Client: The target is the bacterial sulfurtransferase TusB: MLHTVNKSPTESDKLETCLRFTQAGHAVLLIENAVYAALAESAMAGQWPDKSSGITVYVLTPDLAARGLLGRDLHPDIRQIDYPGFVRLVTENDVVQSW
The starting binder is a nanobody: QVQLVESGGGLVQPGGSLRLSCAASGFTFSSFWMNWYRQVPGQGLEWVTSILTDGTTYYADSVKGRFTVSRDNPKSTVSLQMNSLKPEDTGVYYCMALNYSRAANKHWGQGTQVTVSS

Predicted starting complex, target first:
């Protein structure tokens, strides 16, 4: 299952709510303004799933670029993906939830 | 109501060309990324190419330089020009429409057969 989140933690509680519904084998993708949550200094510190959870968190690199964030430190367990990677995630996950 | 219909498949010799088309209806075509996939018998679904809403294109390495994707927003169509076809290009080709902001809103066509054989 793939979850997509497009709002930052300062705009809504959607990311926090999304993380409560994740399970092992799920993927979370941060797009649009949600990419601010991927910054190492974000308010999300300590709220991300650990590596043993079986949950993978991605951030869309083009959305980081559009916001001038490519040079910023990101949370170490969040993986960057490009547009082809996004298309692949959507294909690999029969169920997609858009938050 | 959402409908994607692929056409243009057929039998062609190695080195030949085909042009696939996908006619879309029931959604705002210009707001969707359009994608081509292929299913090779006995293998999984393989991503072939994408064309984004701004016209930016991406290709799988196996087809780069041989295939060209294009879109015509007024006609709600996406096309795939396939040149220098090889036997390994044989498969069922599907188009897929994807809403970037709401990826749960994805739609698949029913496919068109492409056979490359001498």
């Amino acid at each position: 299952m793939l979850h997509t989140v497009n709002k930052s933690p300062t705009e809504s509680d959607k990311l926090e709510t999304c993380l409560r519904f994740t399970q092992a084998g799920h993927a979370v993708l941060l797009i649009e303004n949600a990419v601010y949550a991927a910054l190492a200094e974000s308010a999300m510190a300590g709220q991300w799933p650990d590596k043993s959870s079986g949950i993978t968190v991605y951030v869309l690199t083009p959305d980081l670029a559009a916001r001038g964030l490519l040079g910023r430190d990101l949370h170490p367990d969040i993986r960057q993906i490009d547009y082809p990677g996004f298309v692949r995630l959507v294909t690999e996950n029969d169920v997609v939830q858009s938050w | 109501q959402v409908q994607l219909v692929e056409s243009g498949g057929g039998l062609v010799q190695p080195g030949g060309s085909l042009r696939l088309s996908c006619a879309a209806s029931g959604f705002t075509f210009s707001s969707f990324w359009m994608n081509w996939y292929r299913q090779v018998p006995g293998q999984g679904l393989e991503w072939v190419t994408s064309i984004l809403t701004d016209g930016t294109t991406y290709y799988a390495d196996s087809v780069k330089g041989r295939f060209t994707v294009s879109r015509d927003n007024p006609k709600s169509t996406v096309s795939l020009q396939m040149n220098s076809l090889k036997p390994e290009d044989t498969g069922v080709y599907y188009c897929m429409a994807l809403n970037y902001s709401r990826a749960a809103n994805k739609h698949w066509g029913q496919g068109t057969q492409v056979t490359v054989s001498s």
Where do they meet?

Consultant: The site centers on a largely hydrophobic helical face of TusB, with Y83, P84, F86, V87, V90 and T91. Nearby are the strand residues V96 and S98 and the acidic E32 and D63. The nanobody, numbered sequentially rather than by an antibody scheme, meets the helix with all three CDRs and some framework, while CDR3 also reaches the strand and the acids. All structures and binding outcomes here are computational estimates, and none has been measured. Each step is compared with the reference, the best design so far.

Client: The first step is K106Y, in CDR3. How does it fare?

Consultant: It is predicted to be very damaging. The binder's K106 rests against target V90 and hydrogen-bonds to the backbone of V90 and N93. The tyrosine variant has no reliable placement on TusB, so there are no new contacts to explain the loss.

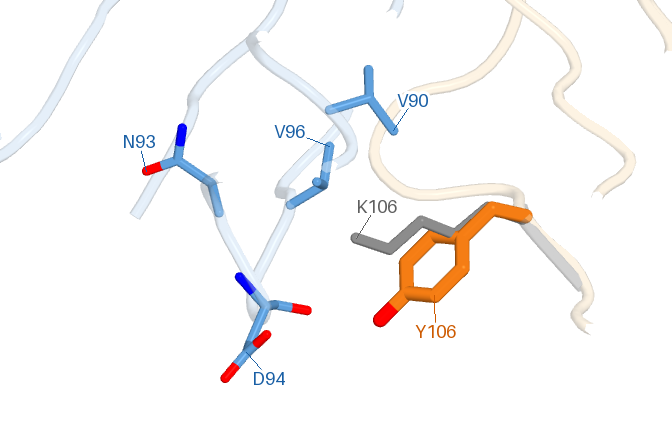
K106Y overlaid on the reference pose near target V90, N93 and V96, with the old side chain gray, the new one orange and target residues blue. These views use one predicted model apiece and draw its polar contacts as dashes; some don't hold up in repeat predictions, and the text doesn't count them.

Client: What about W33F+A104S, in CDR1 and CDR3?

Consultant: The pair is predicted to be advantageous and becomes the reference. F33 keeps the tryptophan's contacts with target Y83 and F86 but gives up V87. S104 still lies against target V96 with a backbone hydrogen bond to S98, and its hydroxyl adds a second bond to S98. Binder L98 also gains contact with F86. Either mutation could be responsible.

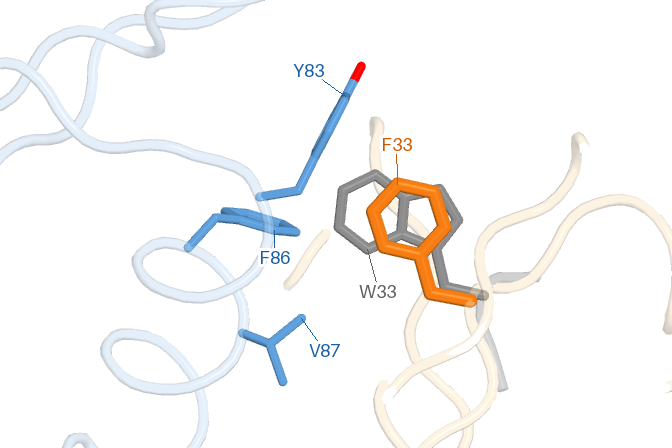
W33F beside target Y83, F86 and V87.

Client: And A103Q+S104A?

Consultant: The prediction is severe damage, with no dependable pose. Binder A103 had sat against target F86 and bonded to S98 through its backbone. Since alanine at 104 was compatible with a pose in the starting design, I suspect the long, polar glutamine suits that hydrophobic spot poorly, though this step doesn't isolate it.

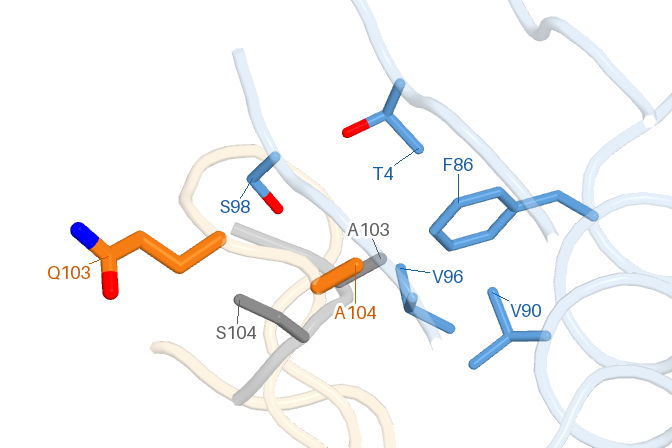
A103Q+S104A overlaid on the reference pose near target F86, V90, V96 and S98.

Client: What does R102P do?

Consultant: It is also predicted to be highly damaging. Binder R102 lies along target S98 and hydrogen-bonds to its backbone, whereas the proline variant finds no convincing position. Proline cannot donate a hydrogen bond and restricts the loop's shape, and either could matter.

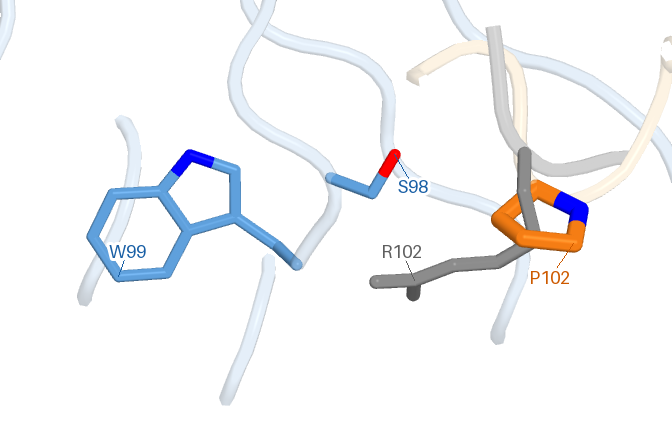
R102P beside target S98 and W99.

Client: Suppose we take F33W+R102S.

Consultant: That is predicted to be damaging. W33 regains target V87, but S102 only grazes S98. Binder A103 and S104 both lose their backbone bonds to S98, and L98 loses F86. The arginine may help hold CDR3 against the strand, although the tryptophan could share the blame.

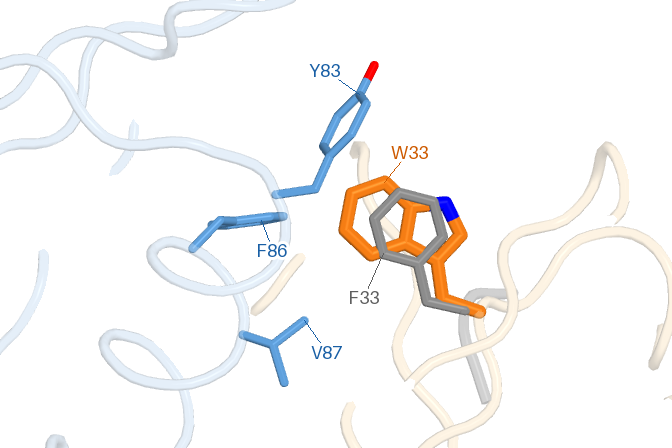
F33W beside target Y83, F86 and V87.

Client: How about R102K+A103L?

Consultant: Damaging, according to the prediction. K102 keeps the positive charge but makes no lasting contact with TusB. L103 extends its packing from target F86 to T4 and V90, yet loses the backbone bond to S98. Binder S104 also loses both bonds to S98, and S101 its bond to target E32. The added hydrophobic contact apparently cannot offset so many lost hydrogen bonds.

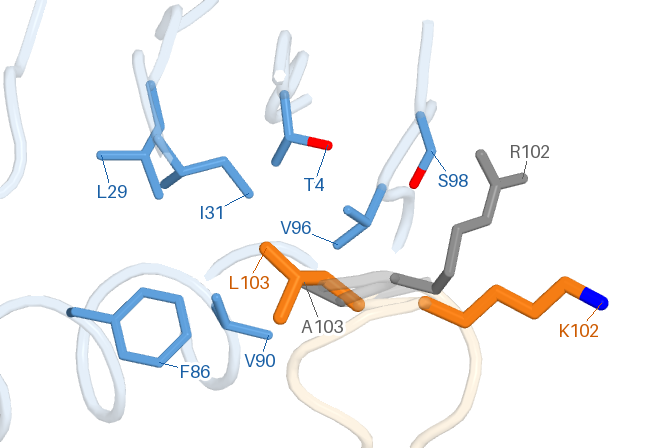
R102K+A103L near target T4, F86, V90 and S98.

Client: What happens with A103P?

Consultant: This mutation is predicted to be advantageous, so it joins the reference. Proline has no backbone NH and gives up alanine's bond to target S98, but it nestles against T4 and V90 as well as F86. It reaches the same residues as leucine did while the neighboring hydrogen bonds survive. Its compact ring probably fills the hollow and may steady the loop.

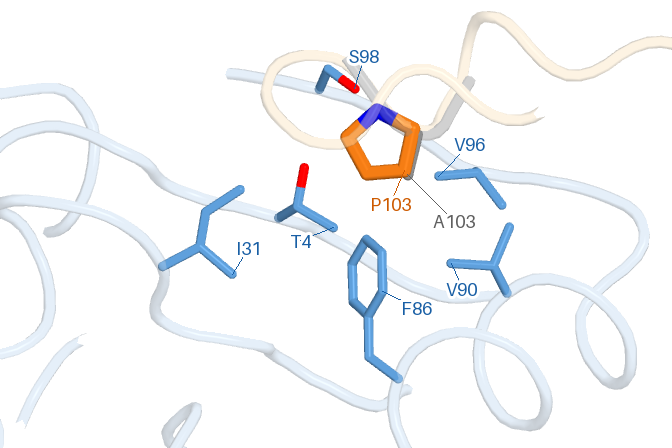
A103P among target T4, I31, F86 and V90.

Client: And R102D+P103A?

Consultant: A large loss is predicted, making this very damaging. Binder R102 had bonded to the backbone of target S98 and W99, while D102 retains only a bond to S98. A103 recovers its backbone bond but loses target T4, and binder S104 loses both bonds to S98. Aspartate cannot donate to backbone carbonyls as arginine can, which may add to the cost of removing the proline.

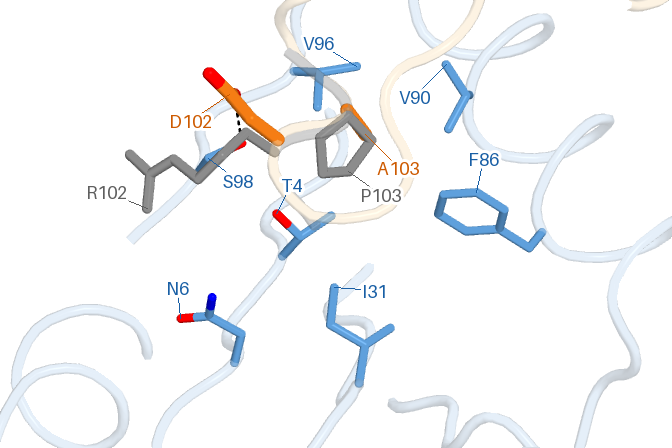
R102D+P103A near target T4, F86, V90 and S98.

Client: In CDR2, what comes of S50P+Y58V?

Consultant: Together they are predicted to be strongly damaging. Binder Y58 covers target Y83 and P84, but valine reaches only P84. S50 had just brushed V87, and P50 has no consistent contact. Lost aromatic packing is one plausible cause, and proline distorting the nanobody's own strand is another.

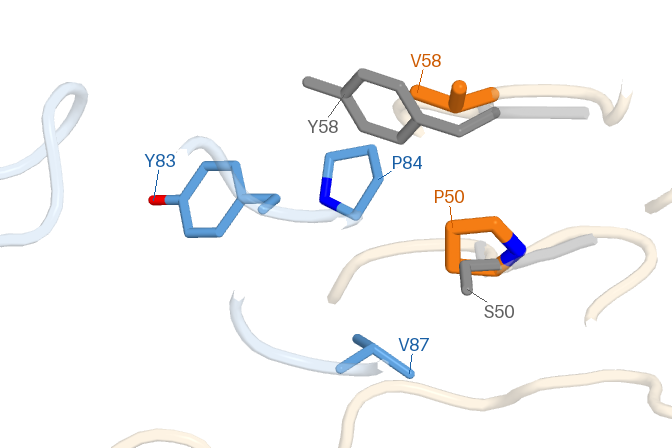
S50P+Y58V near target Y83, P84 and V87.

Client: Back in CDR3, what about S101D+S104R?

Consultant: The modelled effect is severely damaging. Binder S101 had hydrogen-bonded to target E32, and D101 puts a negative charge beside that acid. R104 merely skims V96 and Q97, without serine's bonds to S98, and binder R102 loses its hold on S98 and W99. Charge repulsion and excess bulk may both contribute.

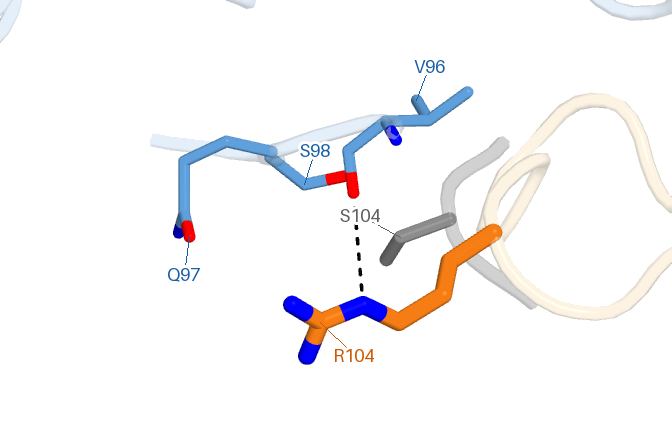
S104R beside target V96, Q97 and S98.

Client: How does P103F fare?

Consultant: It is predicted to be very damaging, and no trustworthy pose emerges. Proline had fitted against target T4, F86 and V90. I infer that this hollow is too small for a phenyl ring, or that the loop needs a shape that phenylalanine supports poorly.

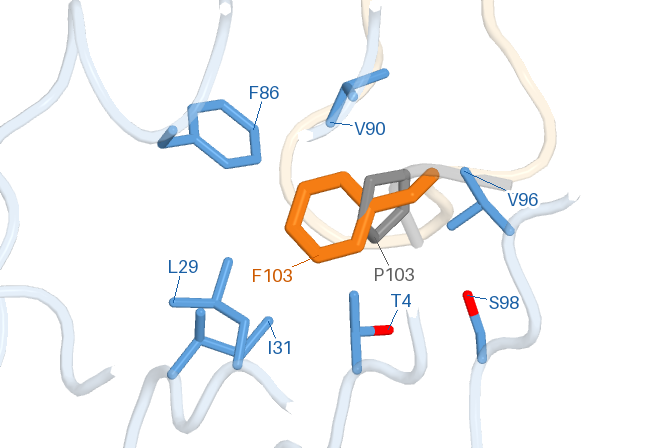
P103F among target T4, I31, F86 and V90.

Client: What is the outcome for S101A+K106H?

Consultant: The pair is predicted to be tolerated, with essentially no change, so the reference stays. A101 loses the hydrogen bond to target E32 and only grazes N6, I31 and E32. H106 trades lysine's bonds to the backbone of V90 and N93 for packing against V90 and V96. Both mutations could be neutral, or their effects could cancel.

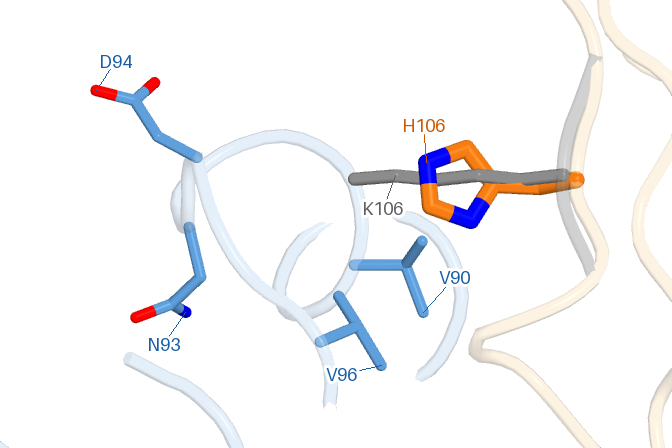
K106H near target V90, N93 and V96.

Client: And N35G, in CDR1?

Consultant: Tolerated, with about the same predicted binding, and it isn't carried forward. Binder N35 scarcely meets target V87, so glycine removes little directly. Elsewhere, binder Y37 loses its hydrogen bond to target T91, while binder M96 gains contact with T91 and S101 makes a backbone bond to target N6. These shifts seem to balance.

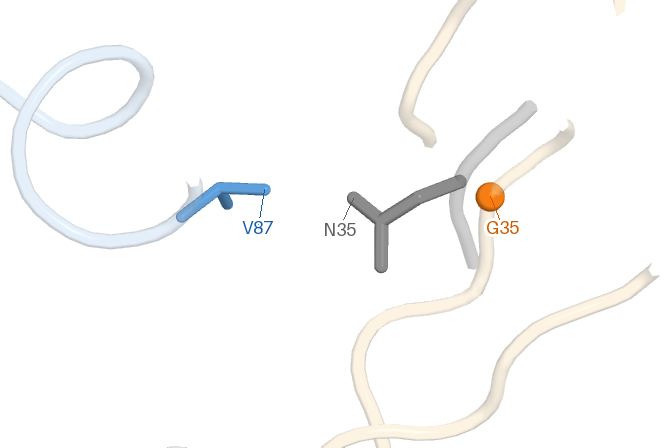
N35G beside target V87.

Client: What about Y100V+K106Y?

Consultant: That combination is predicted to be highly damaging. Binder Y100 spans target E32, L60, Y83 and F86 and hydrogen-bonds to D63, whereas valine reaches only F86. Y106 does find a place here, against V90 and V96. The shrunken contact at 100 is a likely cause, but K106Y fared badly alone, so I can't divide the blame.

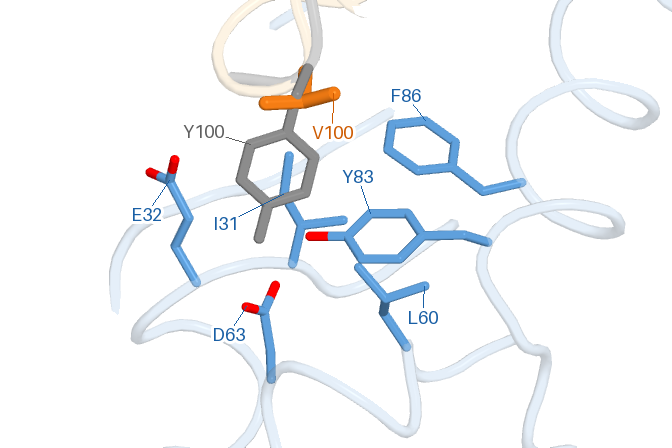
Y100V among target E32, L60, D63, Y83 and F86.

Client: And R102L+P103A?

Consultant: Again the prediction is heavy damage. L102 hardly reaches target S98, and its side chain cannot replace arginine's bonds to the backbone of S98 and W99. A103 regains its backbone bond but loses T4 and V90, and binder S104 loses its side-chain bond to S98. Undoing the proline presumably costs something, and a nonpolar residue at 102 looks ill suited to the strand's polar edge.

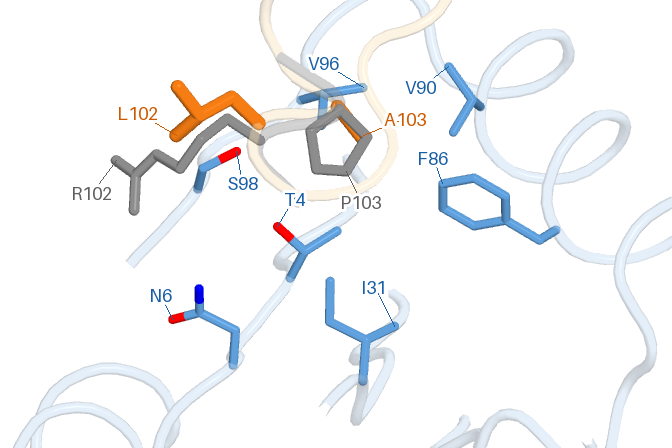
R102L+P103A near target T4, F86, V90 and S98.

Client: What does K106H do by itself?

Consultant: Alone it is predicted to be advantageous, and it enters the reference. Histidine again exchanges lysine's hydrogen bonds for packing on target V90 and V96. Binder P103 shifts from V90 to I31, N35 meets V87, and S101 adds a backbone bond to N6. A modest ring seems to suit these valines, although the contacts don't explain why tyrosine fares so differently. The result also suggests that S101A cancelled this benefit earlier.

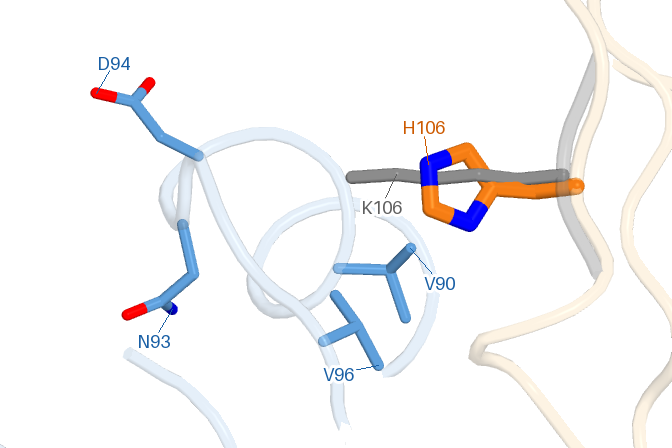
K106H beside target V90, N93 and V96.

Client: And F33W on its own?

Consultant: It is predicted to be damaging. Tryptophan adds target V87 to its contacts with Y83 and F86, but binder Y100 loses Y83. The larger ring may crowd its CDR3 neighbor, so touching more of the target isn't necessarily better. This also suggests that W33F contributed to the earlier gain.

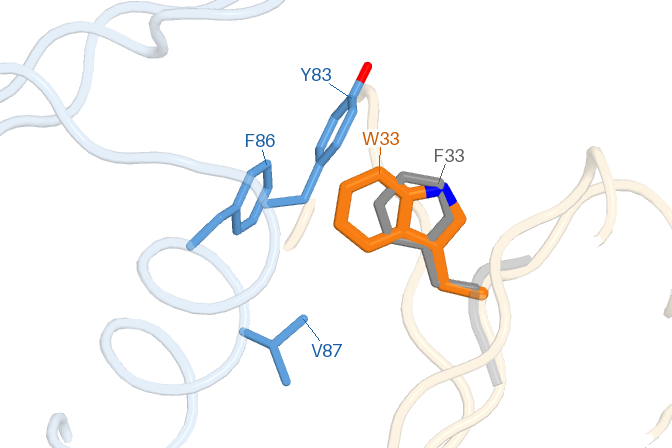
F33W near target Y83, F86 and V87.

Client: What about F33N+Y100W?

Consultant: The prediction is advantageous, and both mutations go into the reference. N33 keeps target Y83 but releases F86. W100 preserves tyrosine's contacts, including the hydrogen bond to D63, and adds packing against P62 and D63. Binder N35 now hydrogen-bonds to Y83, S50 leans on Y83, and M96 meets V87. A smaller residue at 33 may make room for a larger one at 100, but neither is isolated.

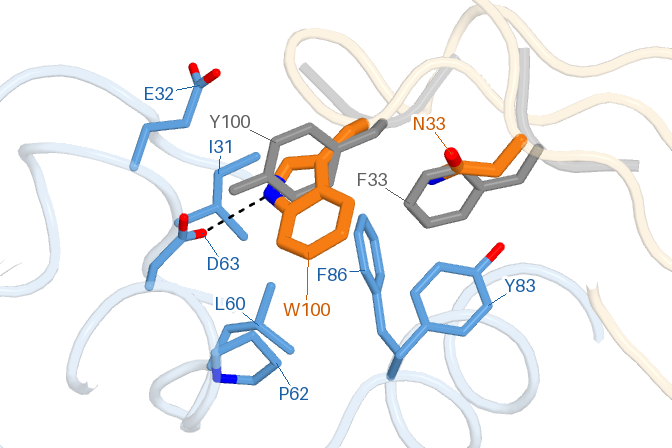
F33N+Y100W among target E32, L60, P62, D63, Y83 and F86.

Client: And L98F+W100F?

Consultant: That is predicted to be very damaging, with no credible pose. Binder L98 had fitted against target F86, V87 and V90, where phenylalanine may be too bulky. At 100, phenylalanine lacks the donor that tyrosine and tryptophan offer D63. Either change could account for the result.

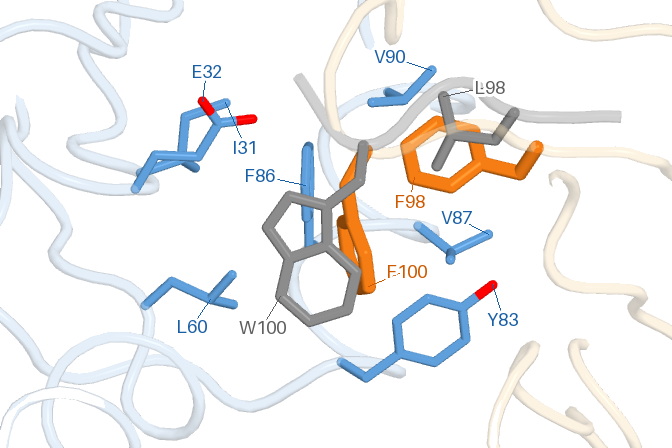
L98F+W100F near target E32, L60, Y83, F86, V87 and V90.

Client: Which design is best overall?

Consultant: The one carrying W33N+Y100W+A103P+A104S+K106H. It is predicted to bind far better than the start, with a confidently modelled interface.
Its sequence is: QVQLVESGGGLVQPGGSLRLSCAASGFTFSSFNMNWYRQVPGQGLEWVTSILTDGTTYYADSVKGRFTVSRDNPKSTVSLQMNSLKPEDTGVYYCMALNWSRPSNHHWGQGTQVTVSS

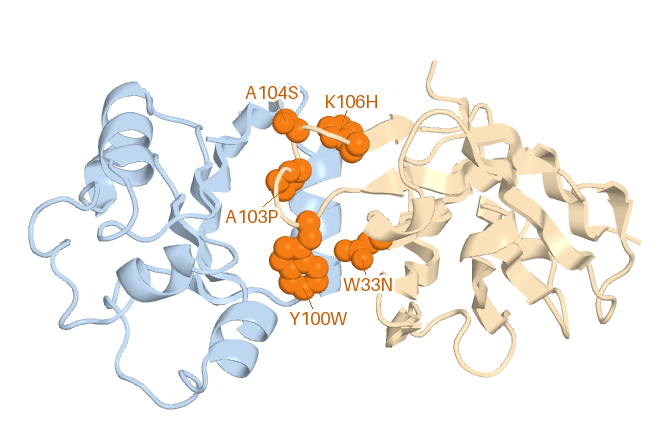
The whole final complex, with the target pale blue, the binder pale orange and side chains that differ from the start as orange spheres.

Client: So what does TusB want from a binder?

Consultant: The predictions favor close packing over its helical face, with hydrogen bonds around the edges. CDR3 carries much of this. Binder position 100 favors a large aromatic that can donate a hydrogen bond to target D63, with tryptophan doing best when paired with asparagine at 33. Proline suits 103, against target T4, I31 and F86, and histidine suits 106, over V90 and V96. Arginine at 102 and serine at 104 hold the strand around target S98, while serine at 101 bonds to E32.

The best design also keeps binder L98 on target F86, V87 and V90, Y58 on Y83 and P84, and framework Y37 and W108 on T91.

The predictions argue against tryptophan at 33, phenylalanine at 103, tyrosine at 106 and replacing R102. Judging only from paired mutations, they also discourage an acid facing target E32, long side chains at 103 or 104, extra bulk at 98, proline at 50 and smaller side chains at 58 or 100.